The binder covered a mostly helical, largely hydrophobic surface of a DUF6457 domain-containing protein from Corynebacterium. It was a minibinder of 88 residues, and its third helix ran across that surface with other segments on either side. No binding was measured, and every structure and outcome described here is a computed prediction.

Target sequence: MGDFEKWLREASEAVGVDYEVLEPRINDLLDLTKHVAHGPSRPAAPLTAFLVGVSAGKASGSNEEMSAKALESIKSLVSIIEEKYPAAEE

Starting binder sequence: LSARLRRALRQLLELSAELAELIPEEEDEEEDAVDAAGISWRQVDLMGFLLGQSAVKNGGGSESSIISAVKTSINFIRSVIRRKRAAQ

The two are predicted to dock like this:
Amino acid sequence: MGDFEKWLREASEAVGVDYEVLEPRINDLLDLTKHVAHGPSRPAAPLTAFLVGVSAGKASGSNEEMSAKALESIKSLVSIIEEKYPAAEE
Amino acid sequence: LSARLRRALRQLLELSAELAELIPEEEDEEEDAVDAAGISWRQVDLMGFLLGQSAVKNGGGSESSIISAVKTSINFIRSVIRRKRAAQ
């Protein structure tokens, strides 16, 4: 198990949420924060990820529903950033 | 949007900007969690997601729960800044 994954599992436990919500979204979230860093600003990236987390938490039901809601929100935000900051893409 | 929440969000952005001065932009795209401080932008960003999720799932999504989670993110980022400065 890589150190990054181990840290994320420990962070999930400490915060009191299931790692299984985050796990399928790790690369989606990192893609989003890269768009934020190259478009609006790097300092906005943690707040943007926080907002995706809020959205995921509002989904009622299973870890799968929360993870799917997170993906929905990520796609929405990436689309907004690409529209407003076209040079942010690579 | 209450004044308390706005102040907490502004402080989060200010600390994130301070952290950005310590981590050069070129390096944050190549970073794994292996530098001397042991924390990268990827961990900071994903901690943001975890805290936002917890504020709603565990805290009920009230304004006070969201403010508390933002303050936890602030304290986490402040600790990362301290570690990065100590590693210089």
């Amino acid at each position: 198990m890589g150190d990054f994954e181990k840290w994320l599992r420990e962070a999930s436990e400490a915060v009191g949420v299931d790692y299984e919500v985050l796990e399928p979204r790790i690369n989606d979230l990192l893609d989003l924060t890269k768009h934020v860093a190259h478009g609006p600003s790097r300092p906005a990236a943690p707040l943007t990820a926080f907002l995706v987390g809020v959205s995921a938490g509002k989904a009622s039901g299973s870890n799968e529903e929360m993870s799917a809601k997170a993906l929905e929100s990520i796609k929405s935000l990436v689309s907004i950033i690409e529209e407003k900051y076209p040079a942010a893409e690579e | 949007l209450s004044a308390r929440l706005r102040r907490a969000l502004r402080q989060l952005l200010e600390l994130s900007a301070e952290l950005a001065e310590l981590i050069p932009e070129e390096e944050d795209e190549e970073e794994d969690a292996v530098d001397a401080a042991g924390i990268s932008w990827r961990q900071v960003d994903l901690m943001g997601f975890l805290l936002g999720q917890s504020a709603v799932k565990n805290g009920g999504g009230s304004e006070s729960s969201i403010i508390s989670a933002v303050k936890t993110s602030i304290n986490f980022i402040r600790s990362v800044i301290r570690r990065k400065r100590a590693a210089q």

The first design combined Gln43Met, Phe49Ala and Lys57Arg, which in the prediction appeared to compromise binding. On the binder's third helix, Phe49 had filled a pocket lined by the target's Leu22, Leu29, Ala49, Val52, Gly53, Ala56 and Ala70, and alanine reached only Ala49. Met43 and Arg57 kept their predecessors' partners, so the emptied pocket was the likeliest cause, though it was not tested alone.

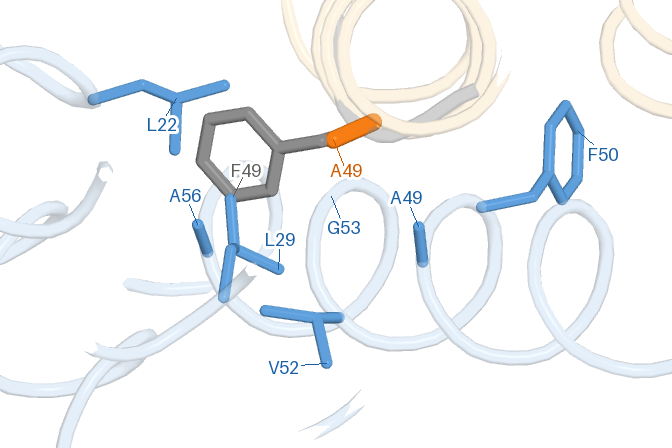
Phe49Ala beside target Leu22, Leu29, Ala49 and Val52, with the old side chain gray, the new one orange and the target's residues blue. Only one of the repeated predictions is pictured each time, with dashes for its possible hydrogen bonds; the text goes by what most predictions agree on, which may be fewer bonds.

Variant Asp45Glu, modelled against the target, showed a gain in affinity. This third-helix residue kept its hydrogen bond to the target's Thr33, gave up a salt bridge with Arg42 and added packing on Pro46. Meanwhile, the backbone of binder Ala20 and Ile23 formed hydrogen bonds to that arginine. The longer side chain may have fitted better while freeing the arginine for new partners. This became the working design.

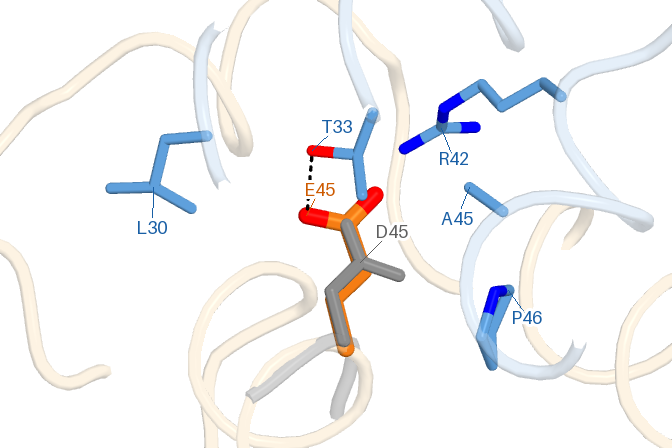
Asp45Glu with target Thr33, Arg42, Ala45 and Pro46.

Ala36Pro, in a binder loop, had a neutral influence on predicted binding. Neither residue made steady contact with the target, and the loop evidently accommodated proline's restricted backbone. The mutation was set aside.

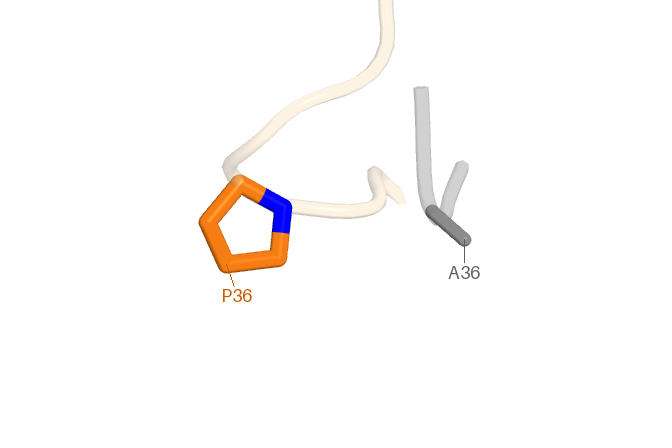
Ala36Pro, with the old binder laid onto the new pose and no target residue near enough to draw.

Carrying Glu25Arg, the binder was expected to attach about as firmly as the working design, which was retained. Glu25, on the second helix, had hydrogen-bonded to the target's His38 and rested against Arg42. Arginine kept the packing, but lost the bond and brought like charges together. The contacts did not explain why this cost so little.

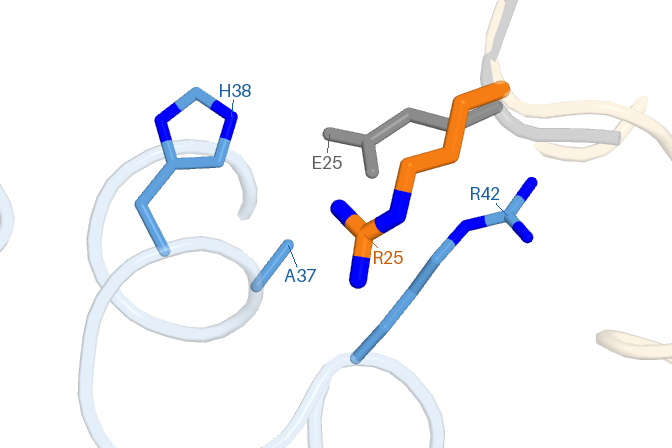
Glu25Arg near target Ala37, His38 and Arg42.

Leu12Pro, Ala69Ile and Phe76Met, applied together, yielded a far looser binder in the model. Pro12 only grazed the target's Leu47, Ile69 lost alanine's contact with Phe50, and Met76 lay against Ala14 where phenylalanine had met Trp7. Proline, lacking a backbone amide hydrogen, could also have disrupted the binder's first helix. With each mutation giving up hydrophobic packing, none could be singled out.

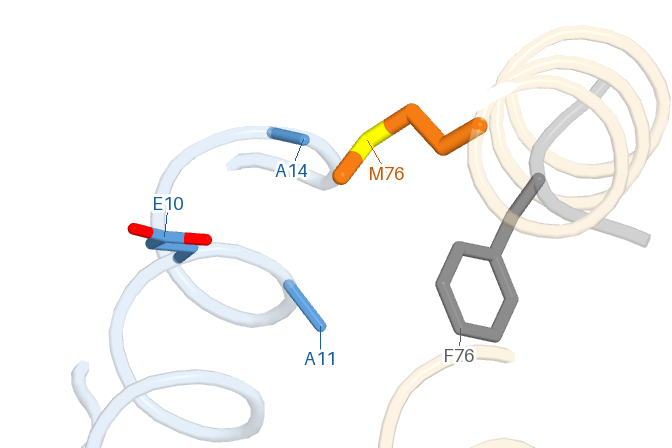
Phe76Met near target Glu10, Ala11 and Ala14, with the old binder laid onto the new pose.

For the variant with Ala20Leu, Glu25Gly and Val44Leu, the computed strength of binding shrank sharply. Leu20 leaned on the target's Arg42 and Pro43, and the backbone hydrogen bonds from binder positions 20 and 23 to Arg42 disappeared. Gly25 made one of its own but let go of His38, while Leu44 slipped almost clear of Pro46. The added bulk may have disturbed the fit around the arginine.

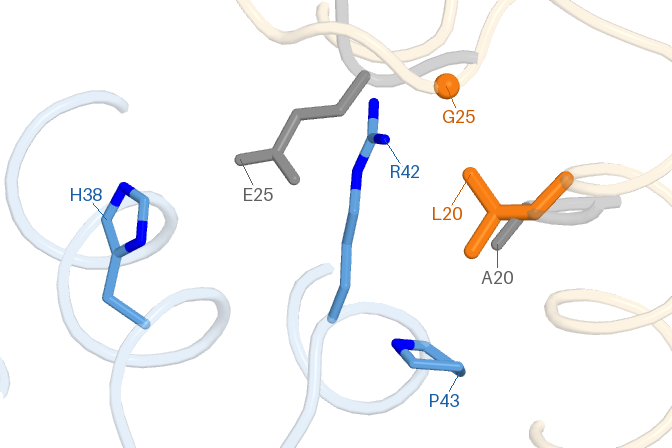
Ala20Leu and Glu25Gly with target His38, Arg42 and Pro43.

Gln43Thr, Phe49Ile and Val70Thr appeared, by prediction, to compromise binding severely. Thr43 still met the target's Phe4 and Trp7, but Ile49 fell short of Gly53, Ala56 and Ala70 in the pocket, and the more polar Thr70 nearly lost contact with Phe50. All three new side chains branch at the beta carbon, which helices generally disfavor, so backbone strain may have compounded the thinner packing.

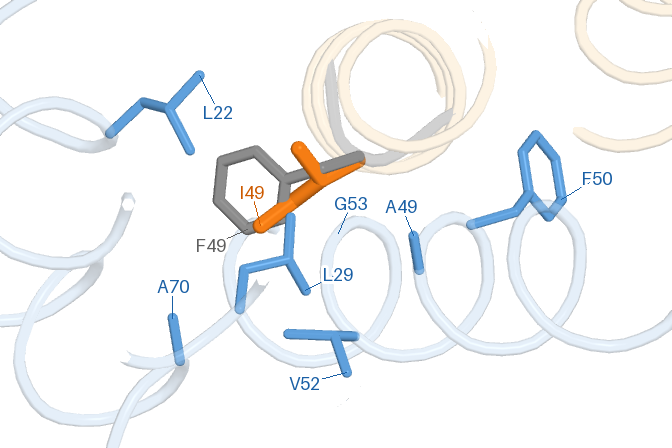
Phe49Ile among target Leu22, Leu29, Ala49, Val52, Gly53 and Ala70.

The variant with Phe49Met, Gln53Leu and Val70Ile showed essentially no change in predicted affinity and was not adopted. Met49 reached the same reduced set of pocket residues as isoleucine had, so those lost contacts alone could not account for the previous result. Here Leu53 picked up the target's Ala56, although the backbone hydrogen bond to Gly53 was gone, and Ile70 stayed on Phe50. Hydrophobic neighbors may have compensated for the missing ring.

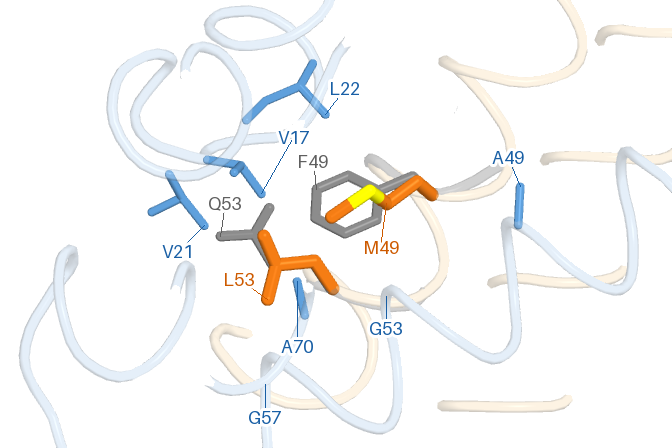
Phe49Met and Gln53Leu with target Val17, Val21, Leu22, Ala49 and Gly53.

Ala20Glu, Glu45Asp and Leu46Tyr together disfavored binding in the model. Glu20 touched the target's Pro43, and binder positions 20 and 23 again lost their hydrogen bonds to Arg42. Asp45 recovered its salt bridge but lacked the bond to Thr33. On the third helix, Tyr46 kept leucine's contacts with target Phe4, Leu8 and Leu29 and added hydrogen bonds to the backbone of Ile26 and Leu30. Any benefit from these was apparently outweighed, plausibly in part by the return to aspartate.

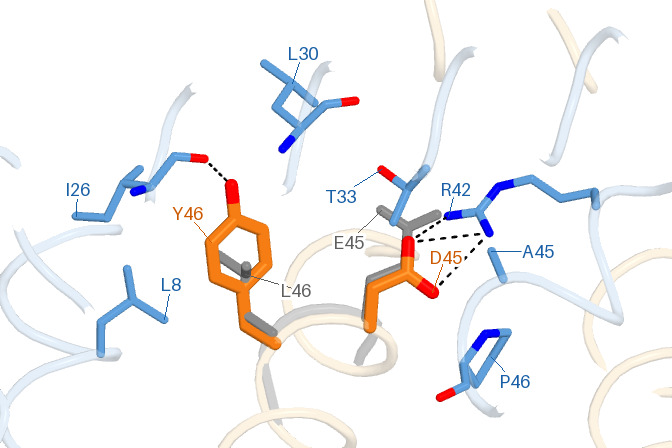
Leu46Tyr and Glu45Asp with target Leu8, Ile26, Leu30, Thr33 and Arg42.

With Ala20Gln alone, the binder was predicted to attach less firmly. This first-helix residue exchanged its backbone hydrogen bond to the target's Arg42 for simple packing against it. Leucine and glutamate had lost the same bond, suggesting that a small side chain here let the arginine approach the binder's main chain.

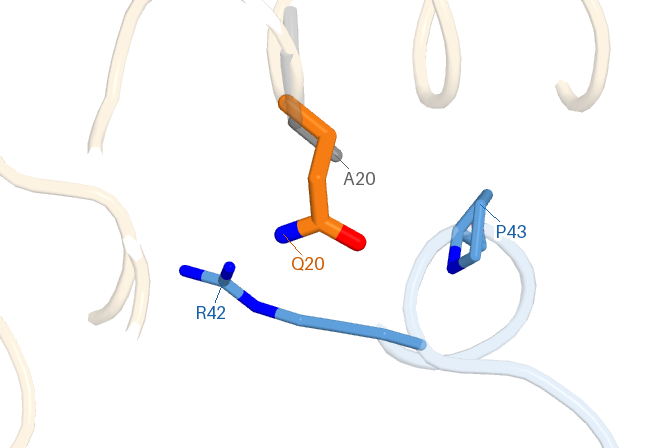
Ala20Gln beside target Arg42 and Pro43.

Asn58Gln yielded a binder computed to be equivalent to the working design, which stayed in place. At the far end of the third helix, glutamine preserved the hydrogen bond to the backbone of the target's Gly16 and added some packing there. Either amide seemed able to serve this target loop.

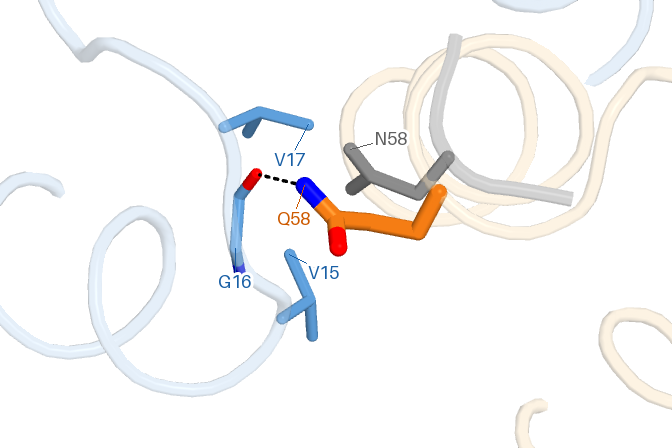
Asn58Gln next to target Val15, Gly16 and Val17.

For the Gly52Arg variant, predicted binding strength fell steeply, and the model could no longer place the binder with confidence. Gly52 had lightly brushed the target's Phe50, Gly53 and Val54. Its sparse contacts probably marked a spot where the third helix passed too close to the target to leave room for a long, charged side chain.

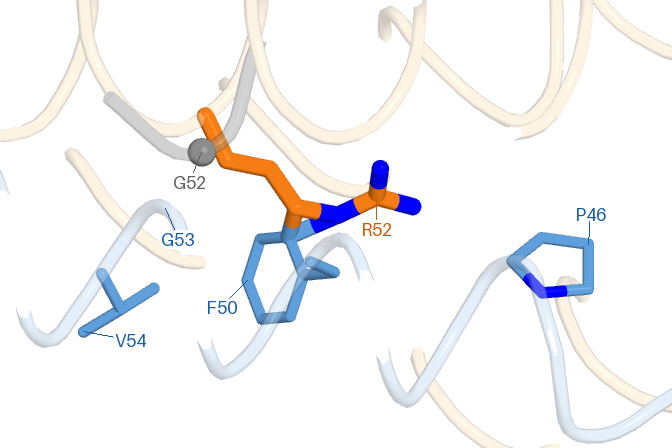
Gly52Arg with target Pro46, Phe50, Gly53 and Val54.

Met47Phe appeared to be neutral in the prediction and was not kept. The new ring on the third helix retained the target's Trp7 and extended to Ala11 and Val15, while binder Leu51 lost its hold on Val15. Packing may have been redistributed more than improved.

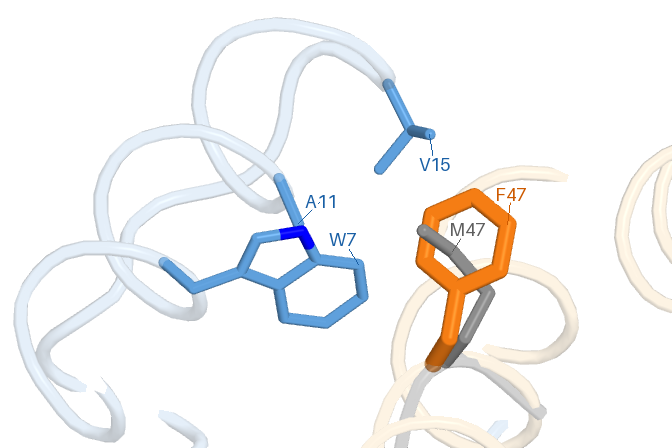
Met47Phe against target Trp7, Ala11 and Val15.

Variant Lys57Phe likewise showed no real change in modelled affinity and was left behind. Both side chains lay against the target's Met66, suggesting that this spot late in the third helix accepted a ring as readily as lysine's hydrocarbon stem and did not need the charge.

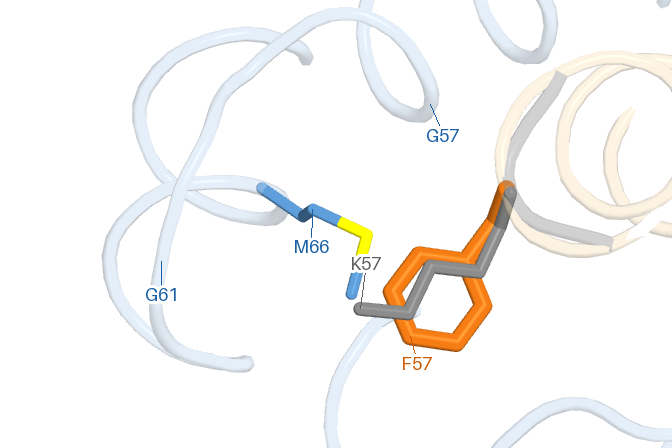
Lys57Phe near target Gly57, Gly61 and Met66.

Ile66Val, on the binder's fourth helix, had little influence on predicted binding, and the working design stood. Valine still packed on the target's Phe50, so isoleucine's extra carbon seemed dispensable.

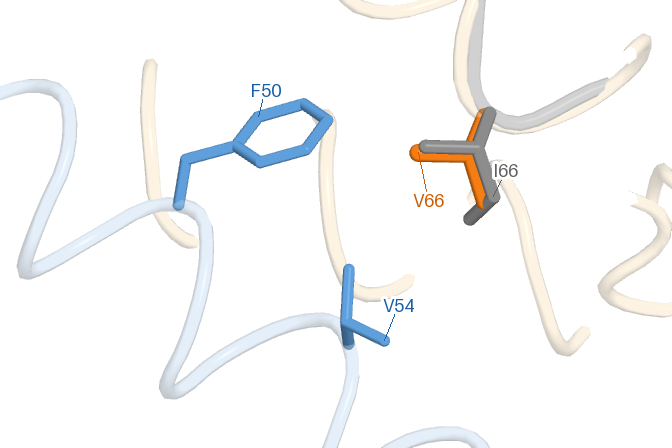
Ile66Val beside target Phe50 and Val54.

Carrying Leu9Phe, Ala36Pro and Gln43Lys, the binder was expected to attach more firmly. Phe9, on the first helix, kept leucine's contact with the target's Leu47, Lys43 stayed on Phe4 and Trp7, and Pro36 now touched Asp3. Binder Glu25 also packed against target His38, and Leu50 against Val15. Proline alone had been neutral, so the gain presumably needed at least one of the other mutations, though the contacts did not show which. All three joined Asp45Glu in the working design.

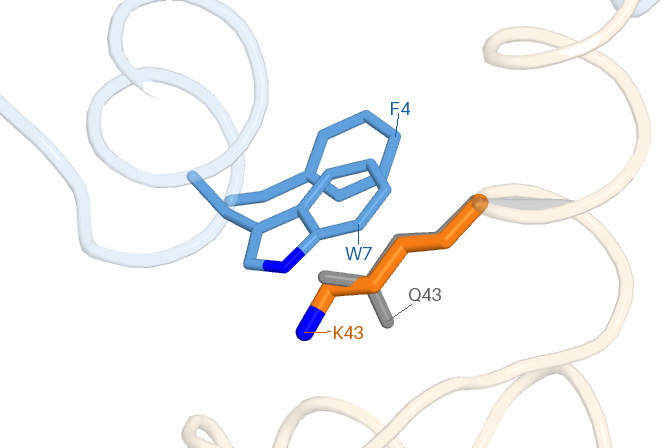
Gln43Lys against target Phe4 and Trp7.

Ser16Ala, Lys43Ala and Ala55Val, applied to that design, yielded a much looser binder by prediction. Ala16 kept the target's Pro43 but lost Pro46, and Ala43 kept Trp7 but lost Phe4. Val55 made a new contact with Phe50, while binder Glu25 and Pro36 lost packing. Shortened side chains and possible crowding by the valine were both reasonable explanations.

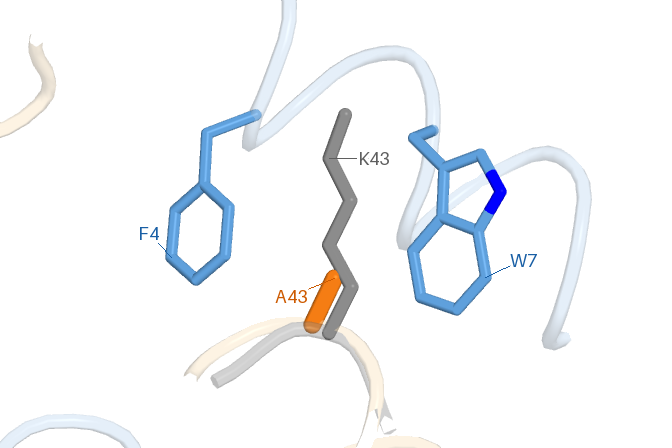
Lys43Ala beside target Phe4 and Trp7.

For the variant with Leu13Trp, Gly52Val and Asn58Ser, computed binding strength dropped greatly. Trp13 added the target's Pro43 to its contacts with Ala44 and Leu47, Val52 pressed on Phe50, Gly53 and Val54, and Ser58 lost the hydrogen bond to Gly16. Binder Phe9 and Glu25 also came away from target Leu47 and His38, respectively. Given the arginine result, crowding at position 52 was a leading suspect, although the other mutations could have contributed.

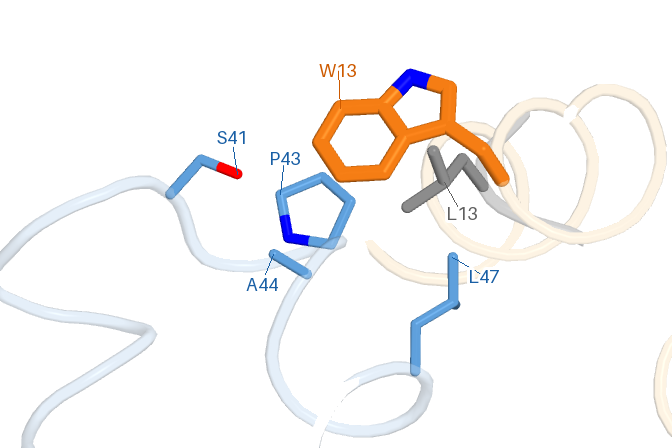
Leu13Trp with target Ser41, Pro43, Ala44 and Leu47.

Ser16Leu, Phe49Trp and Ser54Phe appeared, in the model, to compromise binding heavily. Leu16 kept the target's Pro43 and Pro46, and Trp49 occupied the pocket but lost Ala56. Phe54 traded a hydrogen bond to the backbone of target Val15 for packing on Val15 and Val17. Binder Leu12 and Leu13 also lost contacts, hinting that the combined bulk had shifted a close fit.

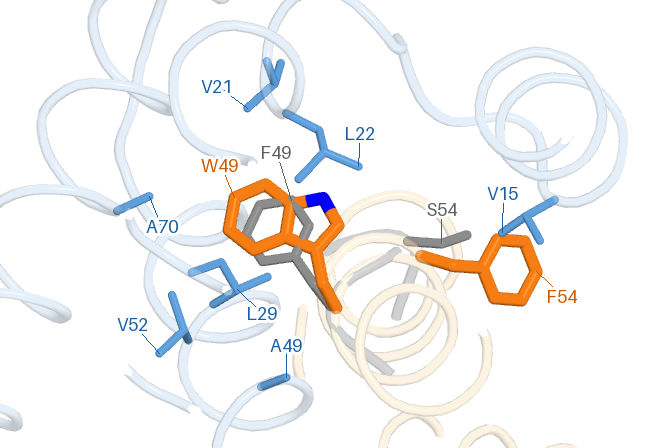
Phe49Trp and Ser54Phe with target Val15, Val21, Leu22, Leu29 and Val52.

The best design overall carried Leu9Phe, Ala36Pro, Gln43Lys and Asp45Glu. It was predicted to bind better than the starting binder, with a confidently modelled interface.

Final binder sequence: LSARLRRAFRQLLELSAELAELIPEEEDEEEDAVDPAGISWRKVELMGFLLGQSAVKNGGGSESSIISAVKTSINFIRSVIRRKRAAQ

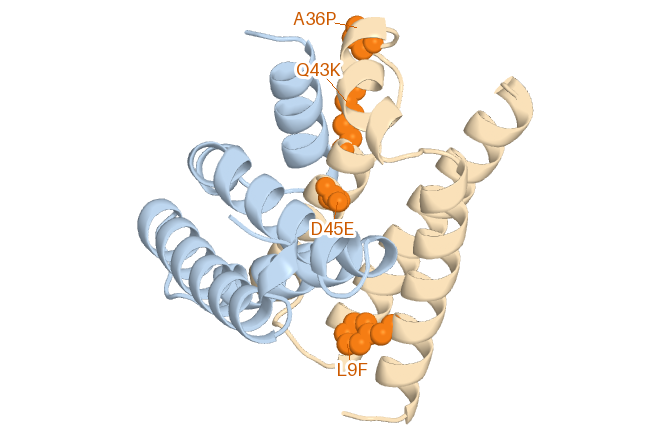
The whole final complex, with the target pale blue, the binder pale orange and the side chains that differ from the start as orange spheres.

The predictions favored a binder whose third helix laid hydrophobic side chains along the target: Leu46 by target Phe4 and Leu29, Leu50 by Ala11 and Val15, and phenylalanine at position 49 in the pocket around Leu22 and Val52. Methionine served at 49 alongside other hydrophobic mutations, whereas designs with alanine, isoleucine or tryptophan fared worse. On the flanks, nonpolar residues at binder positions 9, 12 and 13 covered target Leu47, and those at 66, 69 and 70 covered Phe50.

The clearest single-mutation preferences were for glutamate over aspartate at binder position 45, facing target Thr33, for alanine at 20, where the backbone met Arg42, and for glycine at 52. With less certainty, the predictions favored a long side chain at 43 over target Phe4 and Trp7, and hydrogen-bonding residues at 54 and 58 toward the backbone of Val15 and Gly16. Positions 25, 36, 47, 57 and 66 tolerated the single substitutions tried. The predictions argued against bulk at 20 and especially 52, against proline within the first helix, and against taking extra contacts alone as a sign of tighter predicted binding.